# Nanobody contacts with a ketosteroid isomerase-like protein

Target, a ketosteroid isomerase-like protein from Caulobacteraceae: MQHHHLAAVAVLAIAAPASAQTPAAQVSTSEARNVLDAFTAALQQREIRELARLFTPDAAILEGGRYEGPIGQYLDHHLGPELAAFDSFEIKNRKVDIQILGEVAWAREEYDYVIRAKGRQGVVERRGVSTAVLVRRAGAWRIAQLHLSSRAP

Starting nanobody (VHH): EVQLVESGGGLVQPGGSLRLSCAASGFSLSTGYSSWVRQAPGKGLEWIGRIYYDADTDYNPSLQSLVTISRDNSKNTLYLQMNSLRAEDTATYYCARGLSAFVNEDIYWGQGTTVTVSS

Co-folded model of the target and the binder:
């Protein structure tokens, strides 16, 4: 007749600080955020060439409940002509929430903006929101999908 | 300079049809979107519909069976076909140009063309 002894095994719980991140994770977050910041800057400067470079070649654009097609079509038929029609474009009170898992990032933005269009008196003021999916390919983060919408202030 | 000039208005009998034109300059109708809007005497603006750069259209549901929006990109001209006209369709008809979601409103307007439906 064998006797079994219940041995207590002490499990060492190693708790990492809730705010600690690896240097690689901090760099990846900063790199993905820089793409979104460059997009915002390019909009305000109305720089079309810089805009195209921030996206994957087939990036999907959605705007105000419409699928606008790939980034090239969006630049040619919507955003490019729109930016060319502005005297100024100012984005204010911008808030960015970004999450990363591996080589994919997703972001939510909220902002206000003010536009002065050529040949029109006054300004257009709106509250904007966006969601973006970014991917990292060949060492570079790029926007693969973007949805933009807005409403009156 | 963006300009929109409507034409084709006038007197028409009840039950008749009319096609309005809007000549656009300073931009291409193959970009953004363009709209038709009307204002009956003493009333507010009533949105009729819009056409996008890819020729997709949206209509006011109450008018959808009576109107068709089209364009000719080679003439940079927008059209509004109206059928089965009634006295209540008497209005000034405007074409308008909108930009993308950043502006999200019609910001360039023509001067309008008047349609009178009367016997």
């Amino acid at each position: 007749m064998q006797h079994h002894h219940l041995a207590a095994v002490a499990v060492l719980a190693i708790a990492a600080p809730a705010s600690a991140q690896t240097p690689a994770a901090q760099v990846s977050t900063s790199e993905a955020r820089n793409v979104l910041d460059a997009f915002t800057a390019a909009l305000q400067q109305r720089e079309i060439r810089e805009l195209a470079r921030l996206f994957t070649p087939d990036a999907a654009i959605l705007e105000g409940g419409r699928y606008e097609g790939p980034i090239g079509q969006y630049l040619d038929h919507h955003l490019g002509p729109e930016l060319a029609a502005f005297d100024s474009f100012e984005i204010k009170n911008r808030k960015v929430d970004i999450q990363i898992l591996g080589e994919v990032a997703w972001a939510r933005e909220e902002y206000d903006y003010v536009i002065r269009a050529k040949g029109r008196q006054g300004v257009v003021e709106r509250r904007g929101v966006s969601t973006a999916v970014l991917v990292r390919r060949a060492g570079a983060w790029r926007i693969a999908q973007l949805h933009l919408s807005s409403r009156a202030p | 300079e963006v300009q929109l000039v409507e034409s084709g208005g006038g007197l028409v009998q009840p039950g008749g049809s009319l096609r309005l034109s809007c000549a656009a300059s300073g931009f291409s109708l193959s970009t953004g979107y363009s709209s038709w809007v009307r204002q009956a005497p003493g009333k507010g603006l009533e949105w009729i519909g819009r056409i996008y750069y890819d020729a997709d259209t949206d209509y006011n549901p109450s008018l959808q069976s009576l109107v068709t929006i089209s364009r000719d990109n080679s003439k940079n001209t927008l059209y509004l076909q109206m059928n089965s006209l009634r006295a209540e369709d008497t209005a000034t008809y405007y074409c308008a140009r909108g930009l993308s979601a950043f502006v999200n409103e019609d910001i360039y307007w023509g001067q309008g063309t008047t349609v009178t439906v009367s016997s």

Numbering runs sequentially along each chain, without an antibody scheme. All structures and binding effects were computed rather than measured.

In the starting model, the binder's CDR1 loop lay against target H77 and P81, while CDR2 met target R66, E68 and the helical stretch from Q73 to H78. CDR3 reached across target E63, E82, F86, F89 and Y113 to the loop carrying K118 and R120. Each mutant was built from and compared with the running best, initially the starting design.

## CDR3 and the CDR2 contacts with target R66

Computed binding for V103M was essentially unaltered. Methionine kept valine's backbone hydrogen bond to target E82 and its packing against F86 and V124, and also reached I115. This hydrophobic patch apparently accommodated a longer side chain without rewarding it, and valine was retained.

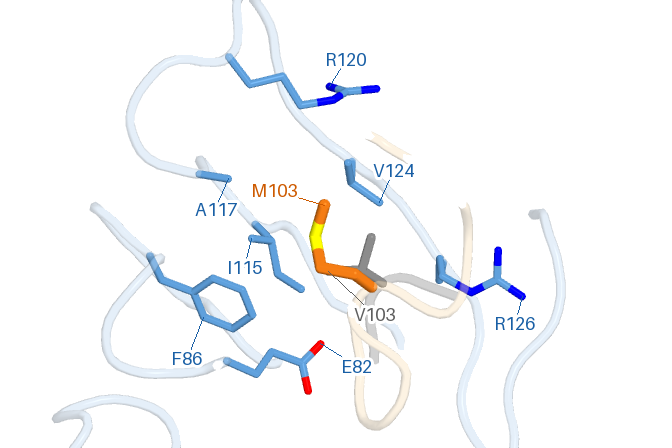
V103M beside target E82, F86, I115 and V124, with the old side chain gray, the new one orange and target residues blue. Dashes in these pictures mark polar contacts in a single prediction; some don't hold up in repeat predictions, and the text doesn't count them.

E105V had a neutral influence on predicted binding. The salt bridge to target R120 gave way to a glancing contact with R126, and binder Y53 lost a hydrogen bond to target E68. The bridge therefore seemed to contribute little, as is common for exposed ion pairs. The running best stood.

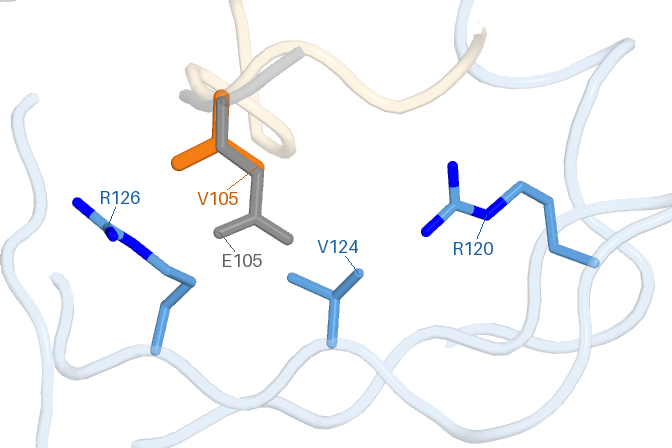
E105V near target R120, V124 and R126.

For Y52W with V103L, the computed verdict was neutral. Tryptophan preserved tyrosine's packing against target R66 and added H78, while leucine reproduced valine's contacts with target E82, F86 and V124. Both changes conserved the character of the side chain, and neither was carried forward.

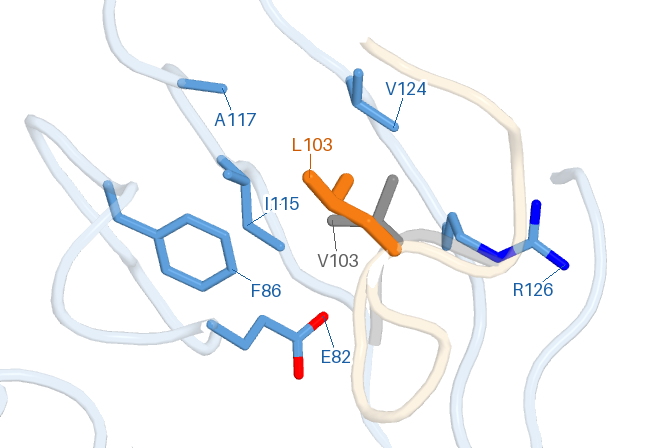
V103L among target E82, F86, I115 and V124.

Y52N with F102D left the nanobody a far weaker predicted binder. Binder Y52 had rested against target R66, and binder F102 against target L43, L79, E82, F89 and Y113. The mutant could not be placed reliably and was dropped. A carboxylate would plausibly be costly in a largely hydrophobic pocket beside E82, although the changes were not tested separately.

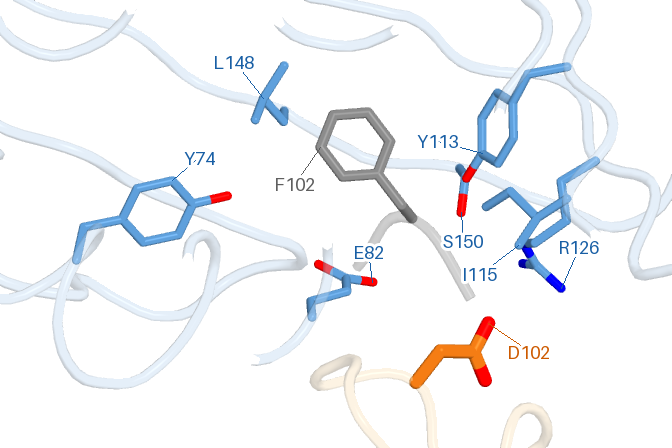
F102D laid onto the earlier design's pose, near target Y74, E82, Y113 and L148.

On this prediction, D56Y with Y108V would make binding much weaker. The changes removed an aspartate that paired with target R66 and a tyrosine that hydrogen-bonded to the backbone of target K118. No dependable binding geometry emerged, and either loss could have mattered. The pair was discarded.

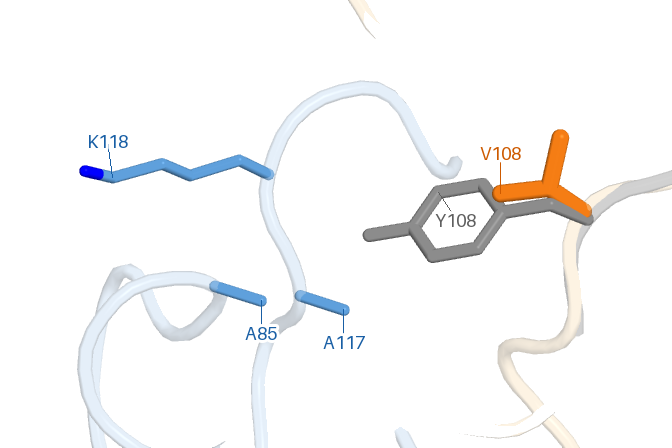
Y108V overlaid on the earlier design's pose, with target A85, A117 and K118.

Applied to this binder, I107M was predicted to be neutral. Isoleucine had leaned against target R120; methionine did likewise, adding a backbone hydrogen bond to R120 and contact with target V124. The extra contacts brought no evident advantage, so isoleucine stayed.

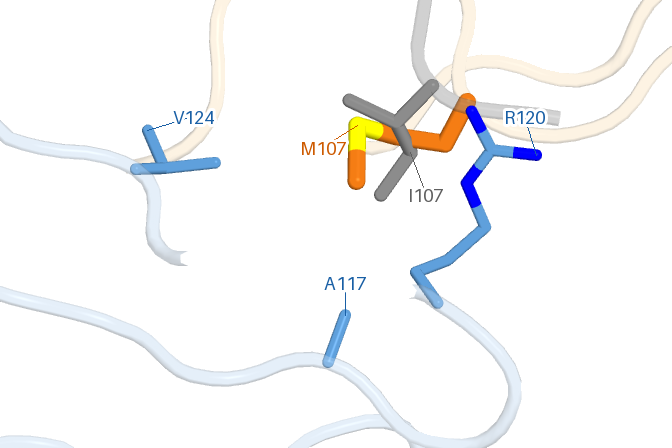
I107M alongside target A117, R120 and V124.

## CDR3 near target E63 and E82, and CDR1 at H77

Modelled binding for A101S was about the same. Alanine had formed a backbone hydrogen bond with target E63. Serine retained it and added hydrogen bonds involving target E63, Y74 and E82, perhaps only repaying the cost of stripping water from its hydroxyl. The change was not kept.

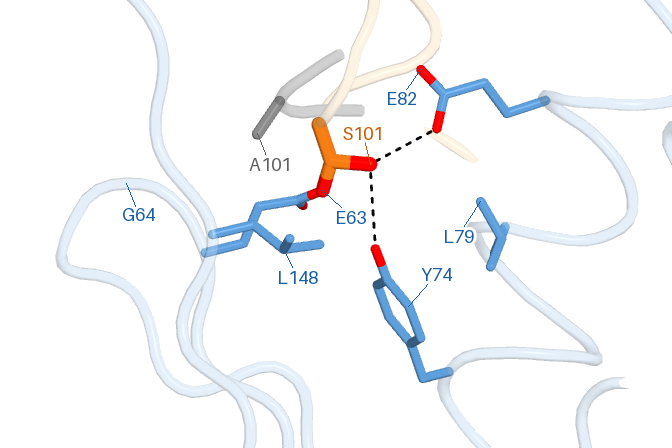
A101S among target E63, Y74 and E82.

S100G favored binding in the prediction, and the mutant became the running best. Serine had packed against target H78 and hydrogen-bonded to E82, whereas glycine only grazed those residues and E63. However, binder N104 gained a hydrogen bond to target R126, and binder A101 and F102 now made backbone hydrogen bonds with target E82. Glycine's conformational freedom may have let the neighboring residues settle more favorably.

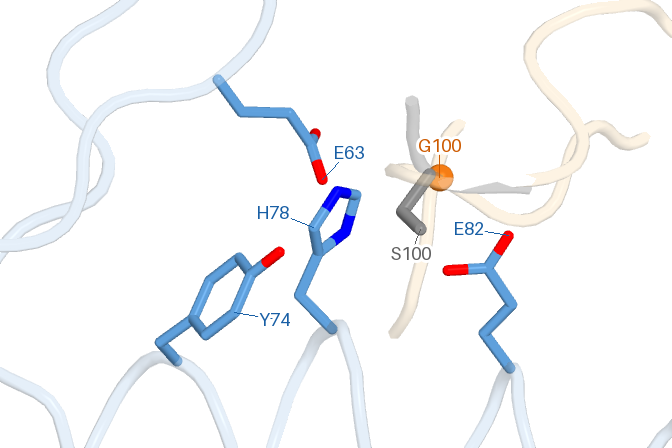
S100G beside target E63, H78 and E82.

G32S with A101K was computed to be strongly destabilizing for binding. Binder G32 had shared a main-chain hydrogen bond with target H77, and binder A101 had sat against target E63. The mutant's placement was uncertain, and it was set aside. Despite the nearby acidic residues, lysine may have been too bulky, or serine may have distorted CDR1.

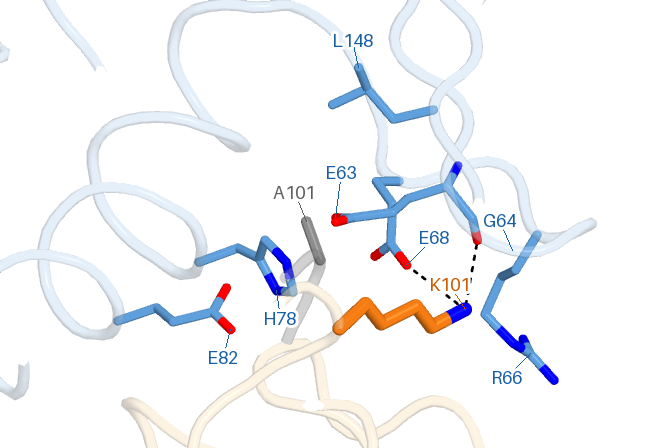
A101K near target E63, R66, H78 and E82.

A101G made the nanobody a stronger predicted binder and joined S100G in the running best. Glycine gave up alanine's contacts with target E63, kept the backbone hydrogen bond to E82 and formed another to H78. Binder Y108 gained contact with target G119, while binder N104 lost its bond to target R126. Consecutive glycines may have helped the main chain fit against this helical surface.

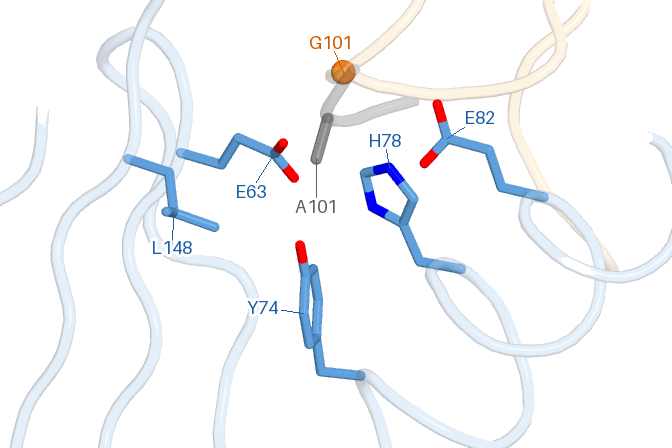
A101G with target E63, Y74, H78 and E82.

According to the model, T31Y would weaken binding greatly. Tyrosine touched target H77 and P81 as threonine had, but backbone hydrogen bonds from binder S30 to target H77 and from binder G101 to target E82 disappeared. The larger ring possibly held the loops away from the surface. Threonine was retained.

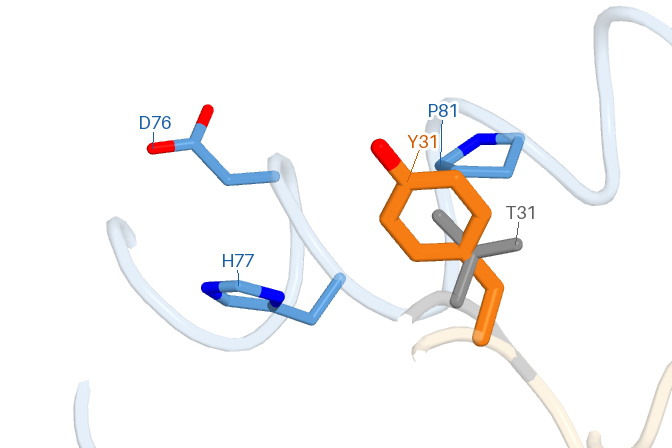
T31Y next to target D76, H77 and P81.

## The CDR3 pocket and the CDR2 flank

F102D with V103D was predicted to be highly detrimental and was rejected. Phenylalanine had occupied the pocket around target F89 and Y113, with valine against target F86 and I115. In the mutant the pose shifted: binder D102 met target S149 and S150, and binder D103 scarcely reached target R126. Binder G100 gained a backbone bond to target E82, but binder G101 lost its hydrogen bonds and E105 its salt bridge. The adjacent negative charges probably suited neither the nonpolar surface nor target E82.

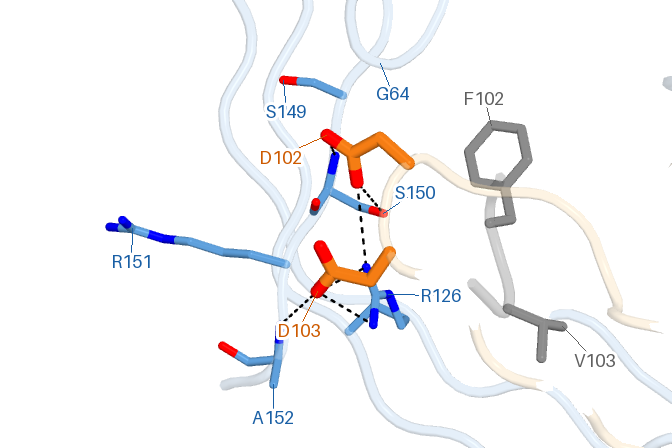
F102D and V103D, with the old binder laid onto the new pose, near target R126, S149 and S150.

Computed binding for Y53R was far weaker. Tyrosine had hydrogen-bonded to target E68 and packed against Q73, H77 and H78. Arginine formed a salt bridge with E68 and hydrogen bonds with H77 and H78, yet binder S30 and G32 lost their backbone bonds to target H77, as did binder G101 to target E82. Those wider losses apparently outweighed the local gains, and tyrosine remained.

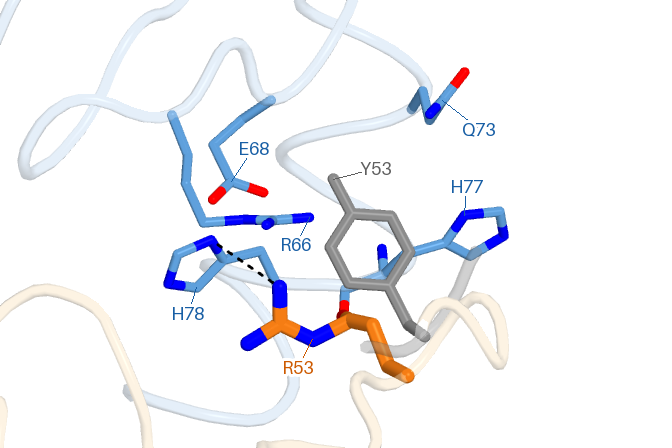
Y53R among target E68, Q73, H77 and H78.

L99V with F102H favored predicted binding, and both changes entered the running best. Leucine had contacted target A85 and F86; valine contacted E82 and A85. Histidine lost phenylalanine's contacts with target L43, L79 and L148, but preserved its backbone bonds and its packing against E82, F89 and Y113, and added a hydrogen bond to E82. A polar ring may suit this partly aromatic, partly acidic pocket, although neither change could be credited alone.

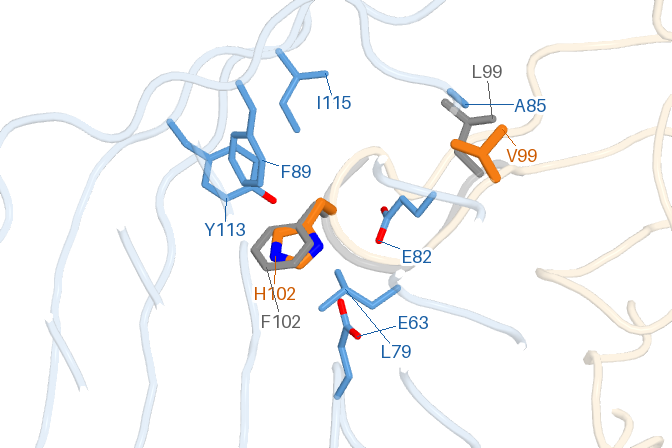
F102H and L99V with target E82, A85, F89 and Y113.

## CDR2 around target R66

For D56F, the computed verdict was strongly destabilizing for binding. Phenylalanine still lay against target R66, but aspartate's salt bridge was gone, suggesting that packing could not replace charge pairing here. The change was not adopted.

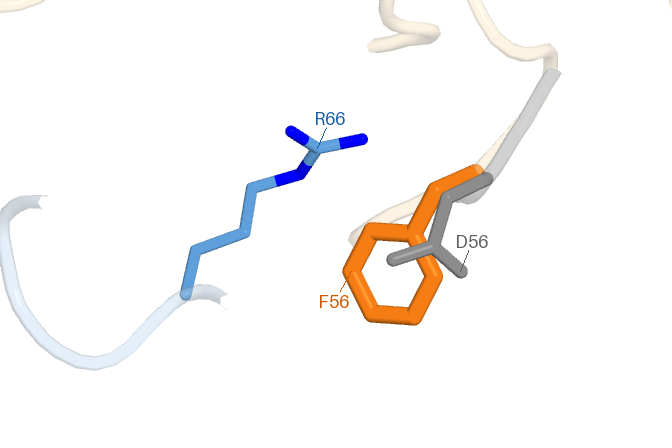
D56F beside target R66.

D54L left the nanobody a much weaker binder in the model and was discarded. Binder D54 had also formed a salt bridge with target R66, which leucine could not supply. That loss was a plausible cause, though the mutant's position was too uncertain to assign new contacts.

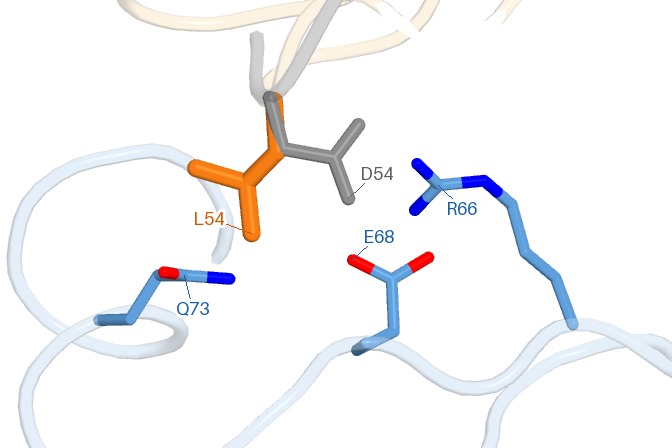
D54L superimposed on the earlier design's pose, near target R66, E68 and Q73.

## The whole interface

The overall best design carried L99V, S100G, A101G and F102H. It was predicted to bind far better than the start, and its interface was modelled with confidence.

Final sequence: EVQLVESGGGLVQPGGSLRLSCAASGFSLSTGYSSWVRQAPGKGLEWIGRIYYDADTDYNPSLQSLVTISRDNSKNTLYLQMNSLRAEDTATYYCARGVGGHVNEDIYWGQGTTVTVSS

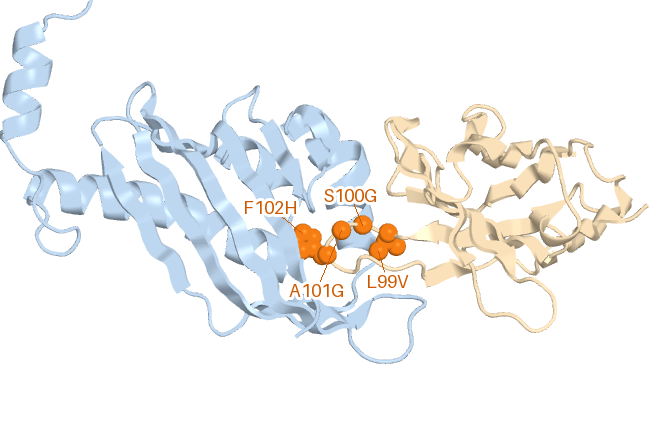
The final complex, with the target pale blue, the binder pale orange and side chains that differ from the start as orange spheres.

The predictions favored a CDR3 whose backbone could hydrogen-bond to target H78 and E82, with glycine at binder positions 100 and 101. They favored a ring at 102, best as histidine alongside V99, and a hydrophobic residue at 103, where valine, methionine and leucine appeared comparable. Binder positions 52, 105 and 107 tolerated tryptophan, valine and methionine, respectively.

Outside CDR3, the models preferred compact binder T31 against target H77 and P81, aromatic binder Y53 against target Q73, H77 and H78, and acidic binder D54 and D56 facing target R66. They disfavored a bulky ring at 31, arginine at 53, hydrophobic replacements for either aspartate, and the combinations that put aspartate at 102 or lysine at 101. Added contacts alone did not ensure better predicted binding, particularly when backbone hydrogen bonds elsewhere were lost.